# Minibinder variants against an ASCH domain-containing protein

The target is an ASCH domain-containing protein from Bacillales.

Target sequence: MKWSELRKQCPNQFVLVEAISAYSQNGKRIIEEMEVIDRYHSASDAWNGYKQQHKTFPEKELYIFHTSKEEIEVEEQYFIGIRGRV

Starting binder: SAREDGYVILQLIRQNFKEALLADIRHFRRLKAAGKATPAVRRDMRGKIEFFKAMRREINREIAELRQ

Folding the sequences together gives this model.
Amino acid sequence: MKWSELRKQCPNQFVLVEAISAYSQNGKRIIEEMEVIDRYHSASDAWNGYKQQHKTFPEKELYIFHTSKEEIEVEEQYFIGIRGRV
Amino acid sequence: SAREDGYVILQLIRQNFKEALLADIRHFRRLKAAGKATPAVRRDMRGKIEFFKAMRREINREIAELRQ
Repeated sequence: MKWSELRKQCPNQFVLVEAISAYSQNGKRIIEEMEVIDRYHSASDAWNGYKQQHKTFPEKELYIFHTSKEEIEVEEQYFIGIRGRV
Repeated sequence: SAREDGYVILQLIRQNFKEALLADIRHFRRLKAAGKATPAVRRDMRGKIEFFKAMRREINREIAELRQ
């Protein structure tokens, strides 16, 4: 589902999502469609939920968002120090 | 790469929790101005701040390991 639809289903709370359709452009990760894995009322529950899912499924592209945000933006940071290593 | 994806994801998670904490702080300030910052409200706000600090340390540690 798209972010706007997800916000309607899960208002004003944390959500753990898997990106289903995403691509990188101009230093940003654009997430077009996502699936709700779980929802939380507290930051601590959300963080613990993320860690558990990431541990179990390390290949999933997982994010935590709060649905109070009208738009989601994922800015990619440069790994300049890592980029220079072989 | 998997390492670059891990770094971006961790930075975003840290930022999202920071923004959520800032919103909670703004709400707390409204309660305080209205005379509604009871001991329970203050304790809850303090708990949210301490959780954020602990989570930030954990995320920063993981980020530092990705750079090694």

All structures and outcomes here are predicted rather than measured, so real binding may differ.

## 1. p.Met55Trp

With p.Met55Trp in its second helix, the binder ranks far below the starting design, our first baseline. Met55 rests against the target's Trp47, whereas the variant cannot be placed reliably on the target. The rigid indole is probably too bulky for a spot that a flexible methionine fits.

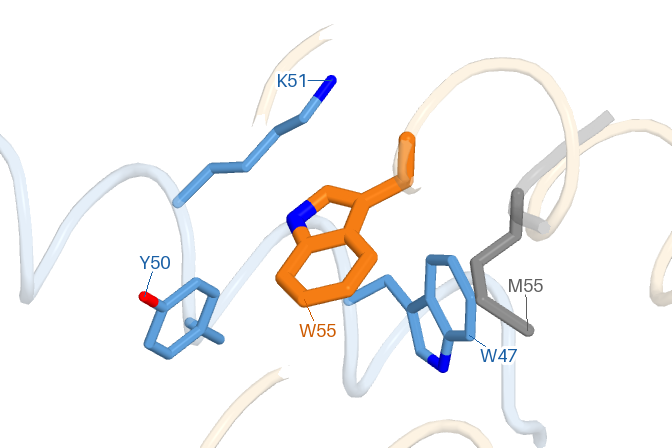
The p.Met55Trp site, with the old side chain in gray, the new one in orange, and target Trp47, Tyr50 and Lys51 in blue. Only one of the repeated predictions is pictured each time, with dashes for its possible hydrogen bonds; a bond that most other predictions lack is treated as absent in the text.

## 2. p.Gln11Arg

The first-helix edit p.Gln11Arg scores about level with the baseline and is not kept. Glutamine grazes target Gln77, while arginine brushes target Tyr78 and Phe79. Trading one marginal contact for another seems to matter little.

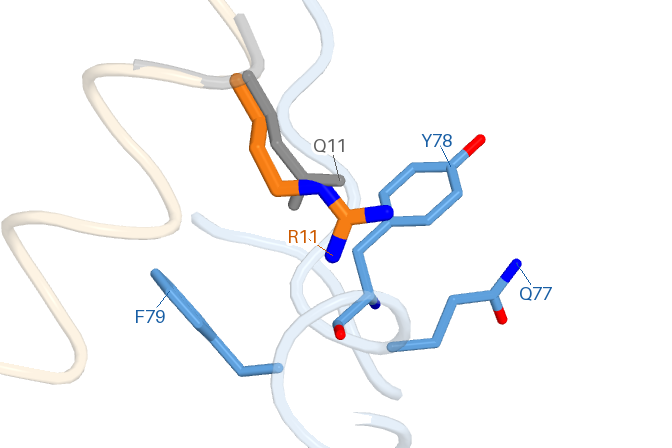
The p.Gln11Arg edit beside target Gln77, Tyr78 and Phe79.

## 3. p.Leu66Ile

The ranking hardly moves with p.Leu66Ile, so the baseline stays. Neither side chain, near the end of the second helix, keeps in contact with the target. Elsewhere, binder Tyr7 gains contact with target Tyr78 and a hydrogen bond to its backbone, without apparent benefit.

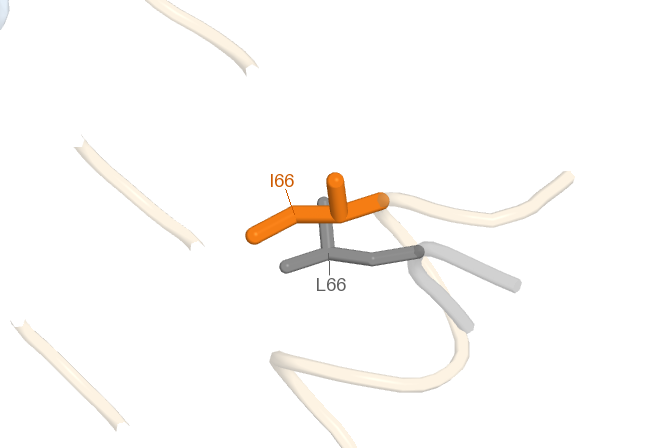
The p.Leu66Ile edit, with no target residue near enough to draw.

## 4. p.Glu58Arg

Reversing a second-helix charge with p.Glu58Arg ranks the design far lower. Glu58 lies against target Trp47, hydrogen-bonds to it, and forms a salt bridge with target Lys51. The variant has no dependable binding position, plausibly because arginine puts a positive charge beside that lysine, turning attraction into repulsion.

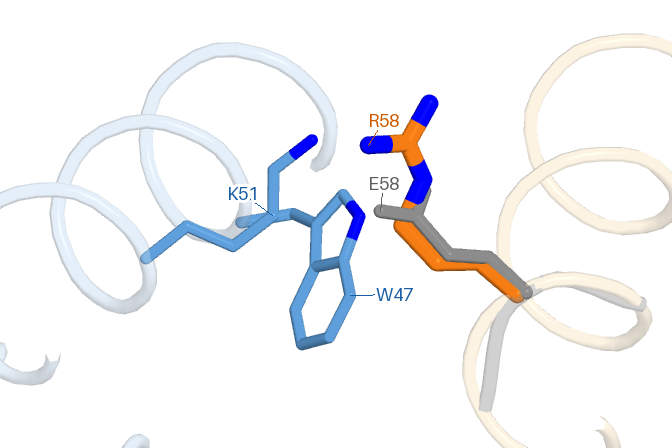
The p.Glu58Arg variant laid onto the baseline's pose, with target Trp47 and Lys51.

## 5. p.Ile59Gly

The p.Ile59Gly variant scores far below the baseline. Ile59 is another second-helix residue pressed against target Trp47, and without it the predicted complex becomes uncertain. Glycine removes the hydrophobic side chain and tends to destabilize helices, and either effect could be responsible.

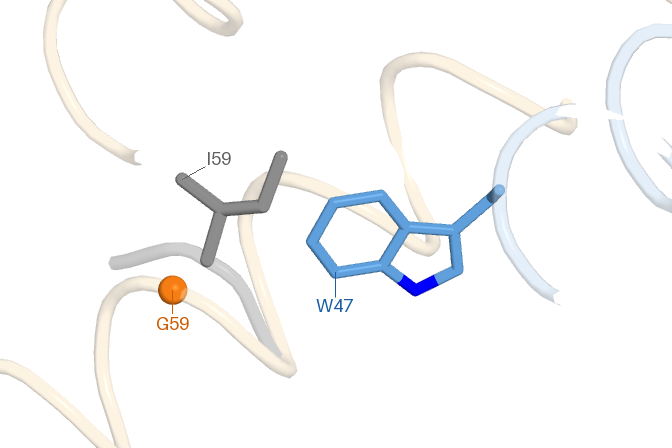
The p.Ile59Gly edit next to target Trp47.

## 6. p.Asp24Ser

In the first helix, p.Asp24Ser ranks much lower than the baseline. Asp24 has no lasting contact with the target, yet the serine variant cannot be positioned with confidence. The contacts do not explain this result.

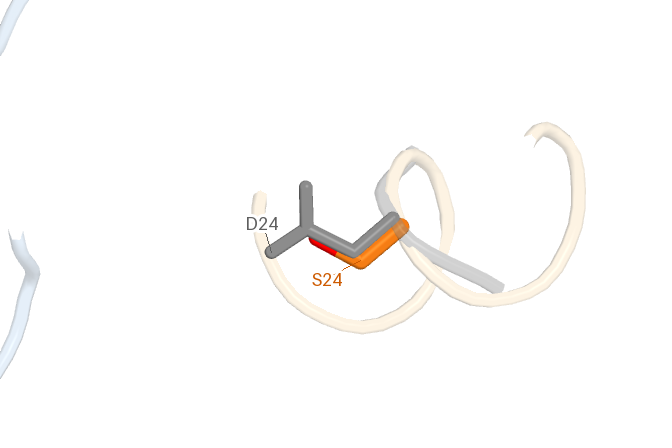
The p.Asp24Ser variant laid onto the baseline's pose, with no target residue in drawing range.

## 7. p.Leu12Tyr

With p.Leu12Tyr, the design ranks about the same, and leucine stays. Leu12, on the first helix, meets a hydrophobic patch of target Tyr63, Phe65 and Val74. Tyrosine keeps these partners and also reaches target Glu73, hydrogen-bonding to its backbone. The ring is tolerated, but its added contacts bring no clear gain.

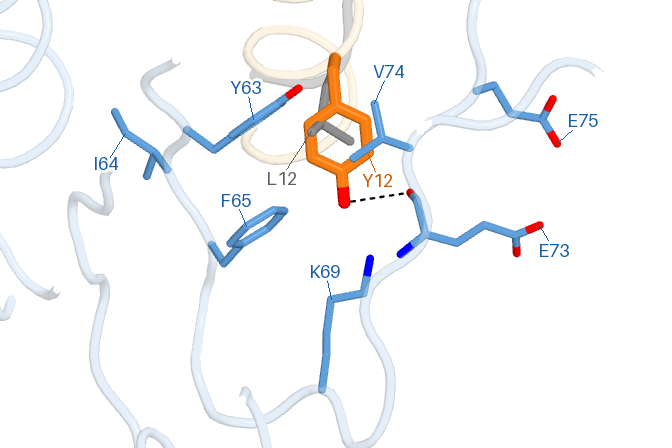
The p.Leu12Tyr edit among target residues including Tyr63, Phe65, Glu73 and Val74.

## 8. p.Phe17Met

The edit p.Phe17Met ranks higher and enters the baseline. From the first helix, Phe17 contacts target Phe14, Ala43, Ala46, Trp47 and Ile64. Methionine retains all but Ala46, and binder Ile13 now reaches target Ile64 too. A flexible side chain may fit this hydrophobic pocket more comfortably than a rigid ring, letting its neighbor settle in.

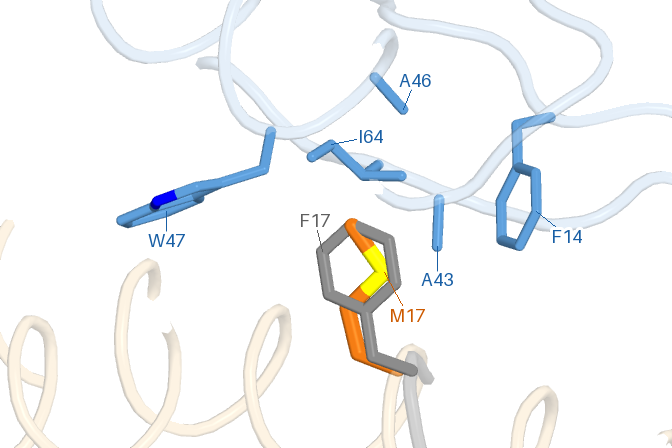
The p.Phe17Met edit with target Phe14, Ala43, Ala46, Trp47 and Ile64.

## 9. p.Glu58Trp

Against the new baseline, p.Glu58Trp ranks far lower. Glutamate's pairing with target Lys51 is impossible for tryptophan, and no reliable complex emerges. Since arginine also fares badly, the site beside target Trp47 seems to need the negative charge, a smaller side chain than either replacement, or both.

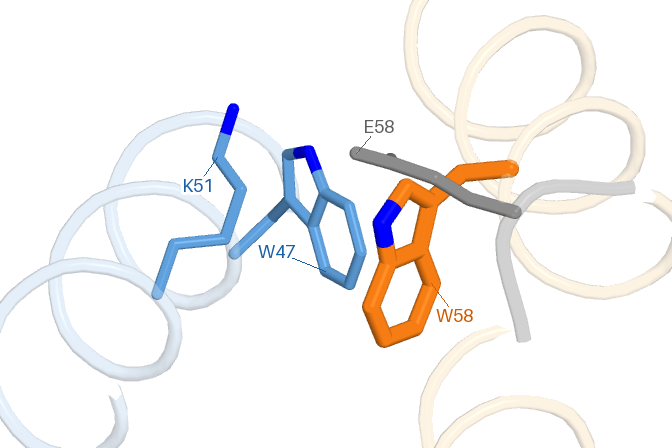
The p.Glu58Trp edit beside target Trp47 and Lys51.

## 10. p.Asp5Arg

The design with p.Asp5Arg scores far above the baseline and replaces it. Asp5, early in the first helix, makes no consistent target contact. Arginine lies along target Glu61 and forms a salt bridge with target Glu76, although it also approaches the like-charged target Arg29. A long, positive side chain near these glutamates apparently gains more than that repulsion costs.

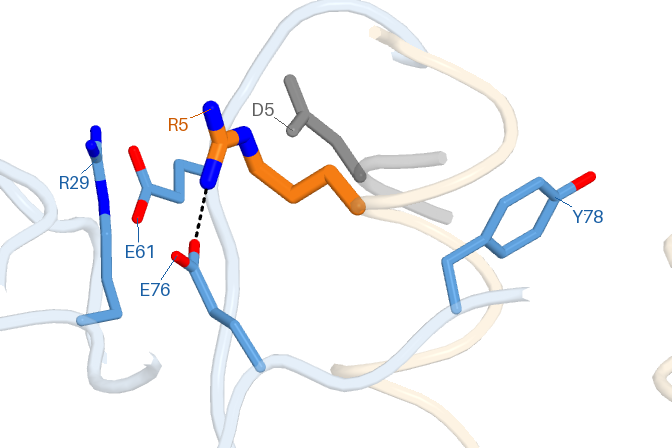
The p.Asp5Arg edit with target Arg29, Glu61, Glu76 and Tyr78.

## 11. p.Tyr7Ile

Next, p.Tyr7Ile ranks higher and is carried forward. In this baseline, the first-helix Tyr7 only skims target Gln77. Isoleucine has no persistent target contact, and binder Arg67 loses its contact with target Phe79, so the contacts do not account for the improvement.

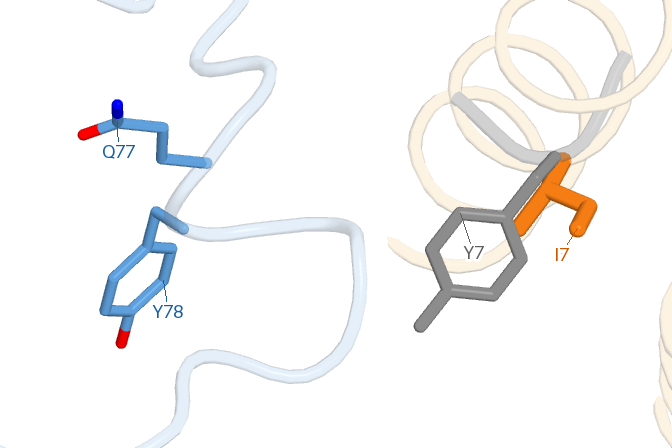
The p.Tyr7Ile edit near target Gln77 and Tyr78.

## 12. p.Ile59Tyr

The p.Ile59Tyr design scores far below the baseline. Isoleucine's contact with target Trp47 gives way to an uncertain placement of the whole binder. Together with the glycine result, this suggests a close fit that suits a medium-sized hydrophobic residue.

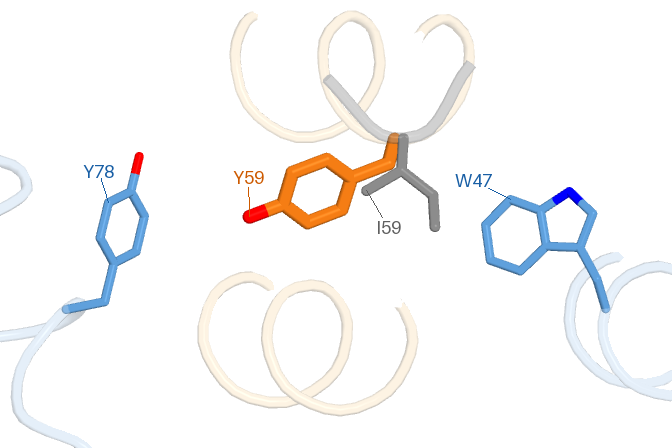
The p.Ile59Tyr edit with target Trp47 and Tyr78.

## 13. p.Met55Leu

With p.Met55Leu, the binder ranks lower, though the drop is smaller than with tryptophan. Both methionine and leucine touch target Trp47, so the contacts alone do not separate them. Methionine's unbranched chain may follow the ring's surface better than either replacement.

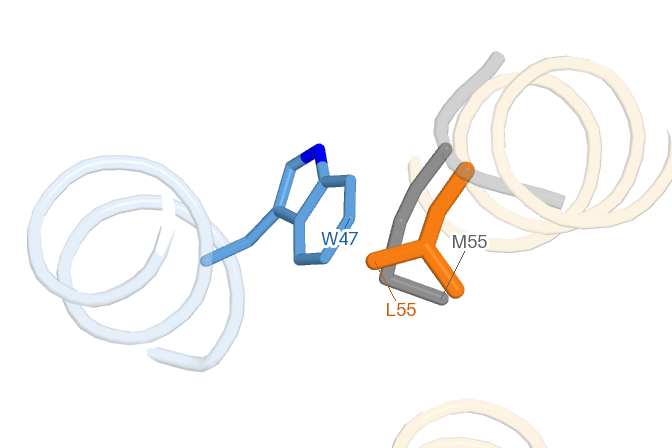
The p.Met55Leu edit next to target Trp47.

## 14. p.Ile9Phe

The edit p.Ile9Phe ranks far lower than the baseline. Ile9, on the first helix, nestles against target Tyr50 and Tyr63, while the variant yields no trustworthy arrangement. Phenylalanine is also hydrophobic, so the likelier problem is its size and shape beside those rings.

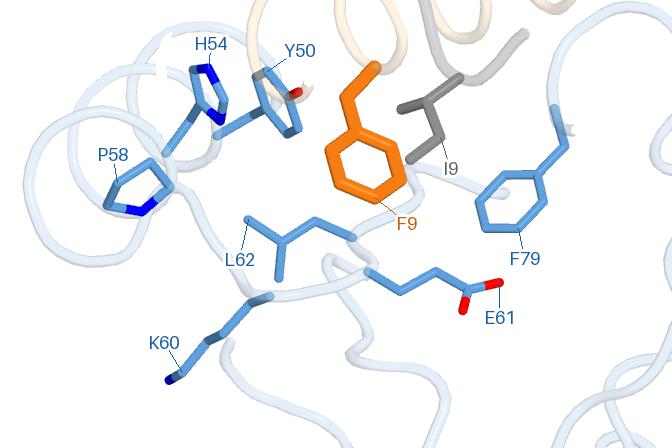
The p.Ile9Phe edit among target residues including Tyr50, His54 and Glu61.

## 15. p.Gln11Ile

The p.Gln11Ile variant scores on a par with the baseline and is set aside. Gln11 has no regular target contact here. Isoleucine meets target Tyr78, and binder Glu4 picks up target Phe79. As with arginine at this position, touching that stretch of the target makes little difference.

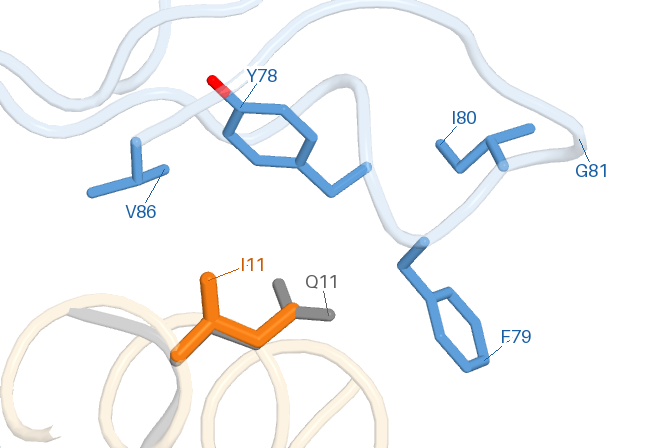
The p.Gln11Ile edit near target residues including Tyr78, Phe79 and Ile80.

## 16. p.Leu12Ala

With p.Leu12Ala, the design ranks higher and becomes the baseline. Alanine keeps leucine's contacts with target Tyr63 and Val74 but gives up Phe65. Meanwhile, binder Ile9 gains target Glu61, binder Leu10 gains target Tyr50, and binder Asn16 gains target Phe65. The small, helix-favoring residue may let the first helix seat more snugly.

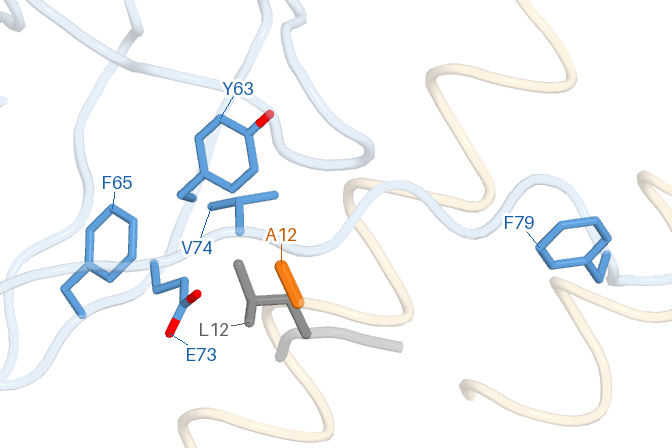
The p.Leu12Ala edit with target residues including Tyr63, Phe65 and Val74.

## 17. p.Ala12Met

The p.Ala12Met variant scores below the baseline, so alanine stays. Methionine touches the same target residues, Tyr63 and Val74, and its length adds no new partner. Considering leucine and tyrosine as well, the position seems to tolerate bulk but do better without it.

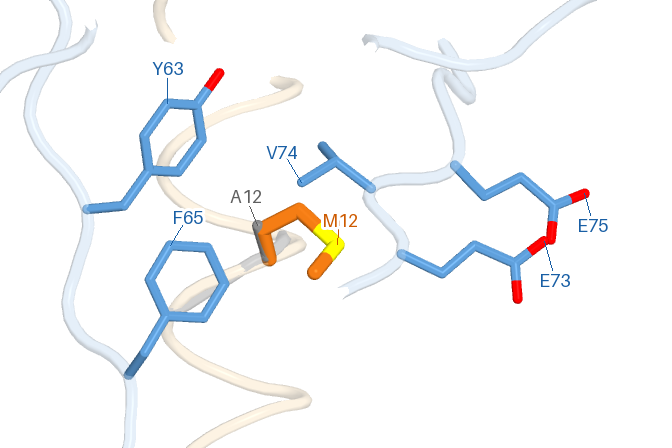
The p.Ala12Met edit with target residues including Tyr63, Phe65 and Val74.

## The resulting design

The best design overall carries p.Asp5Arg + p.Tyr7Ile + p.Leu12Ala + p.Phe17Met. It ranks far higher than the start, and its interface is predicted with confidence.

Final binder: SARERGIVILQAIRQNMKEALLADIRHFRRLKAAGKATPAVRRDMRGKIEFFKAMRREINREIAELRQ

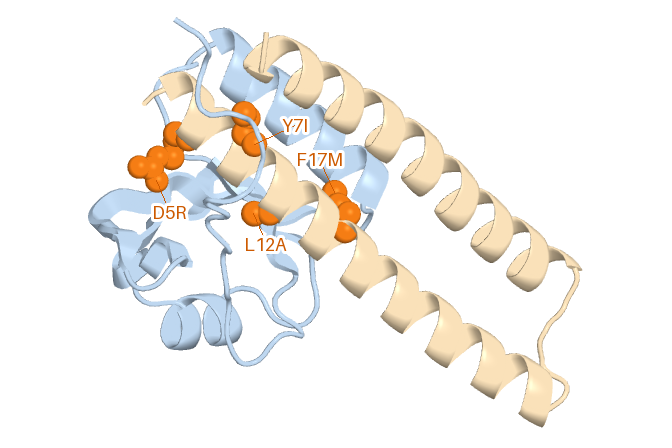
The whole complex, with the target in pale blue, the binder in pale orange, and side chains that differ from the start as orange spheres.

## What this target wants from a binder

The predictions favor a closely fitted hydrophobic face around target Trp47. The binder's second helix meets it with Phe51, Met55, Glu58 and Ile59. Of the residues tried, flexible methionine does best at 55 and medium-sized isoleucine at 59. On the first helix, the preferences are Ile9 against target Tyr50 and Tyr63, a small Ala12 over target Tyr63 and Val74, and a pliable Met17 among target Phe14, Ala43, Trp47 and Ile64.

Complementary charges are favored too. Binder Glu58 pairs with target Lys51, and binder Arg5 pairs with a target glutamate, Glu76 when first introduced and Glu61 in the final model. Binder Asn16 hydrogen-bonds to the backbone of target Ile64, and binder Glu19 pairs with target Lys69, though no trial tests either.

The predictions argue against aromatic replacements at binder positions 9, 55, 58 and 59, glycine at 59, and a positive charge at 58. Extra contacts with target Tyr78 and Phe79 earn little. Binder Ile7 and Asp24 are both favored over the alternatives tried, for reasons the contacts do not reveal.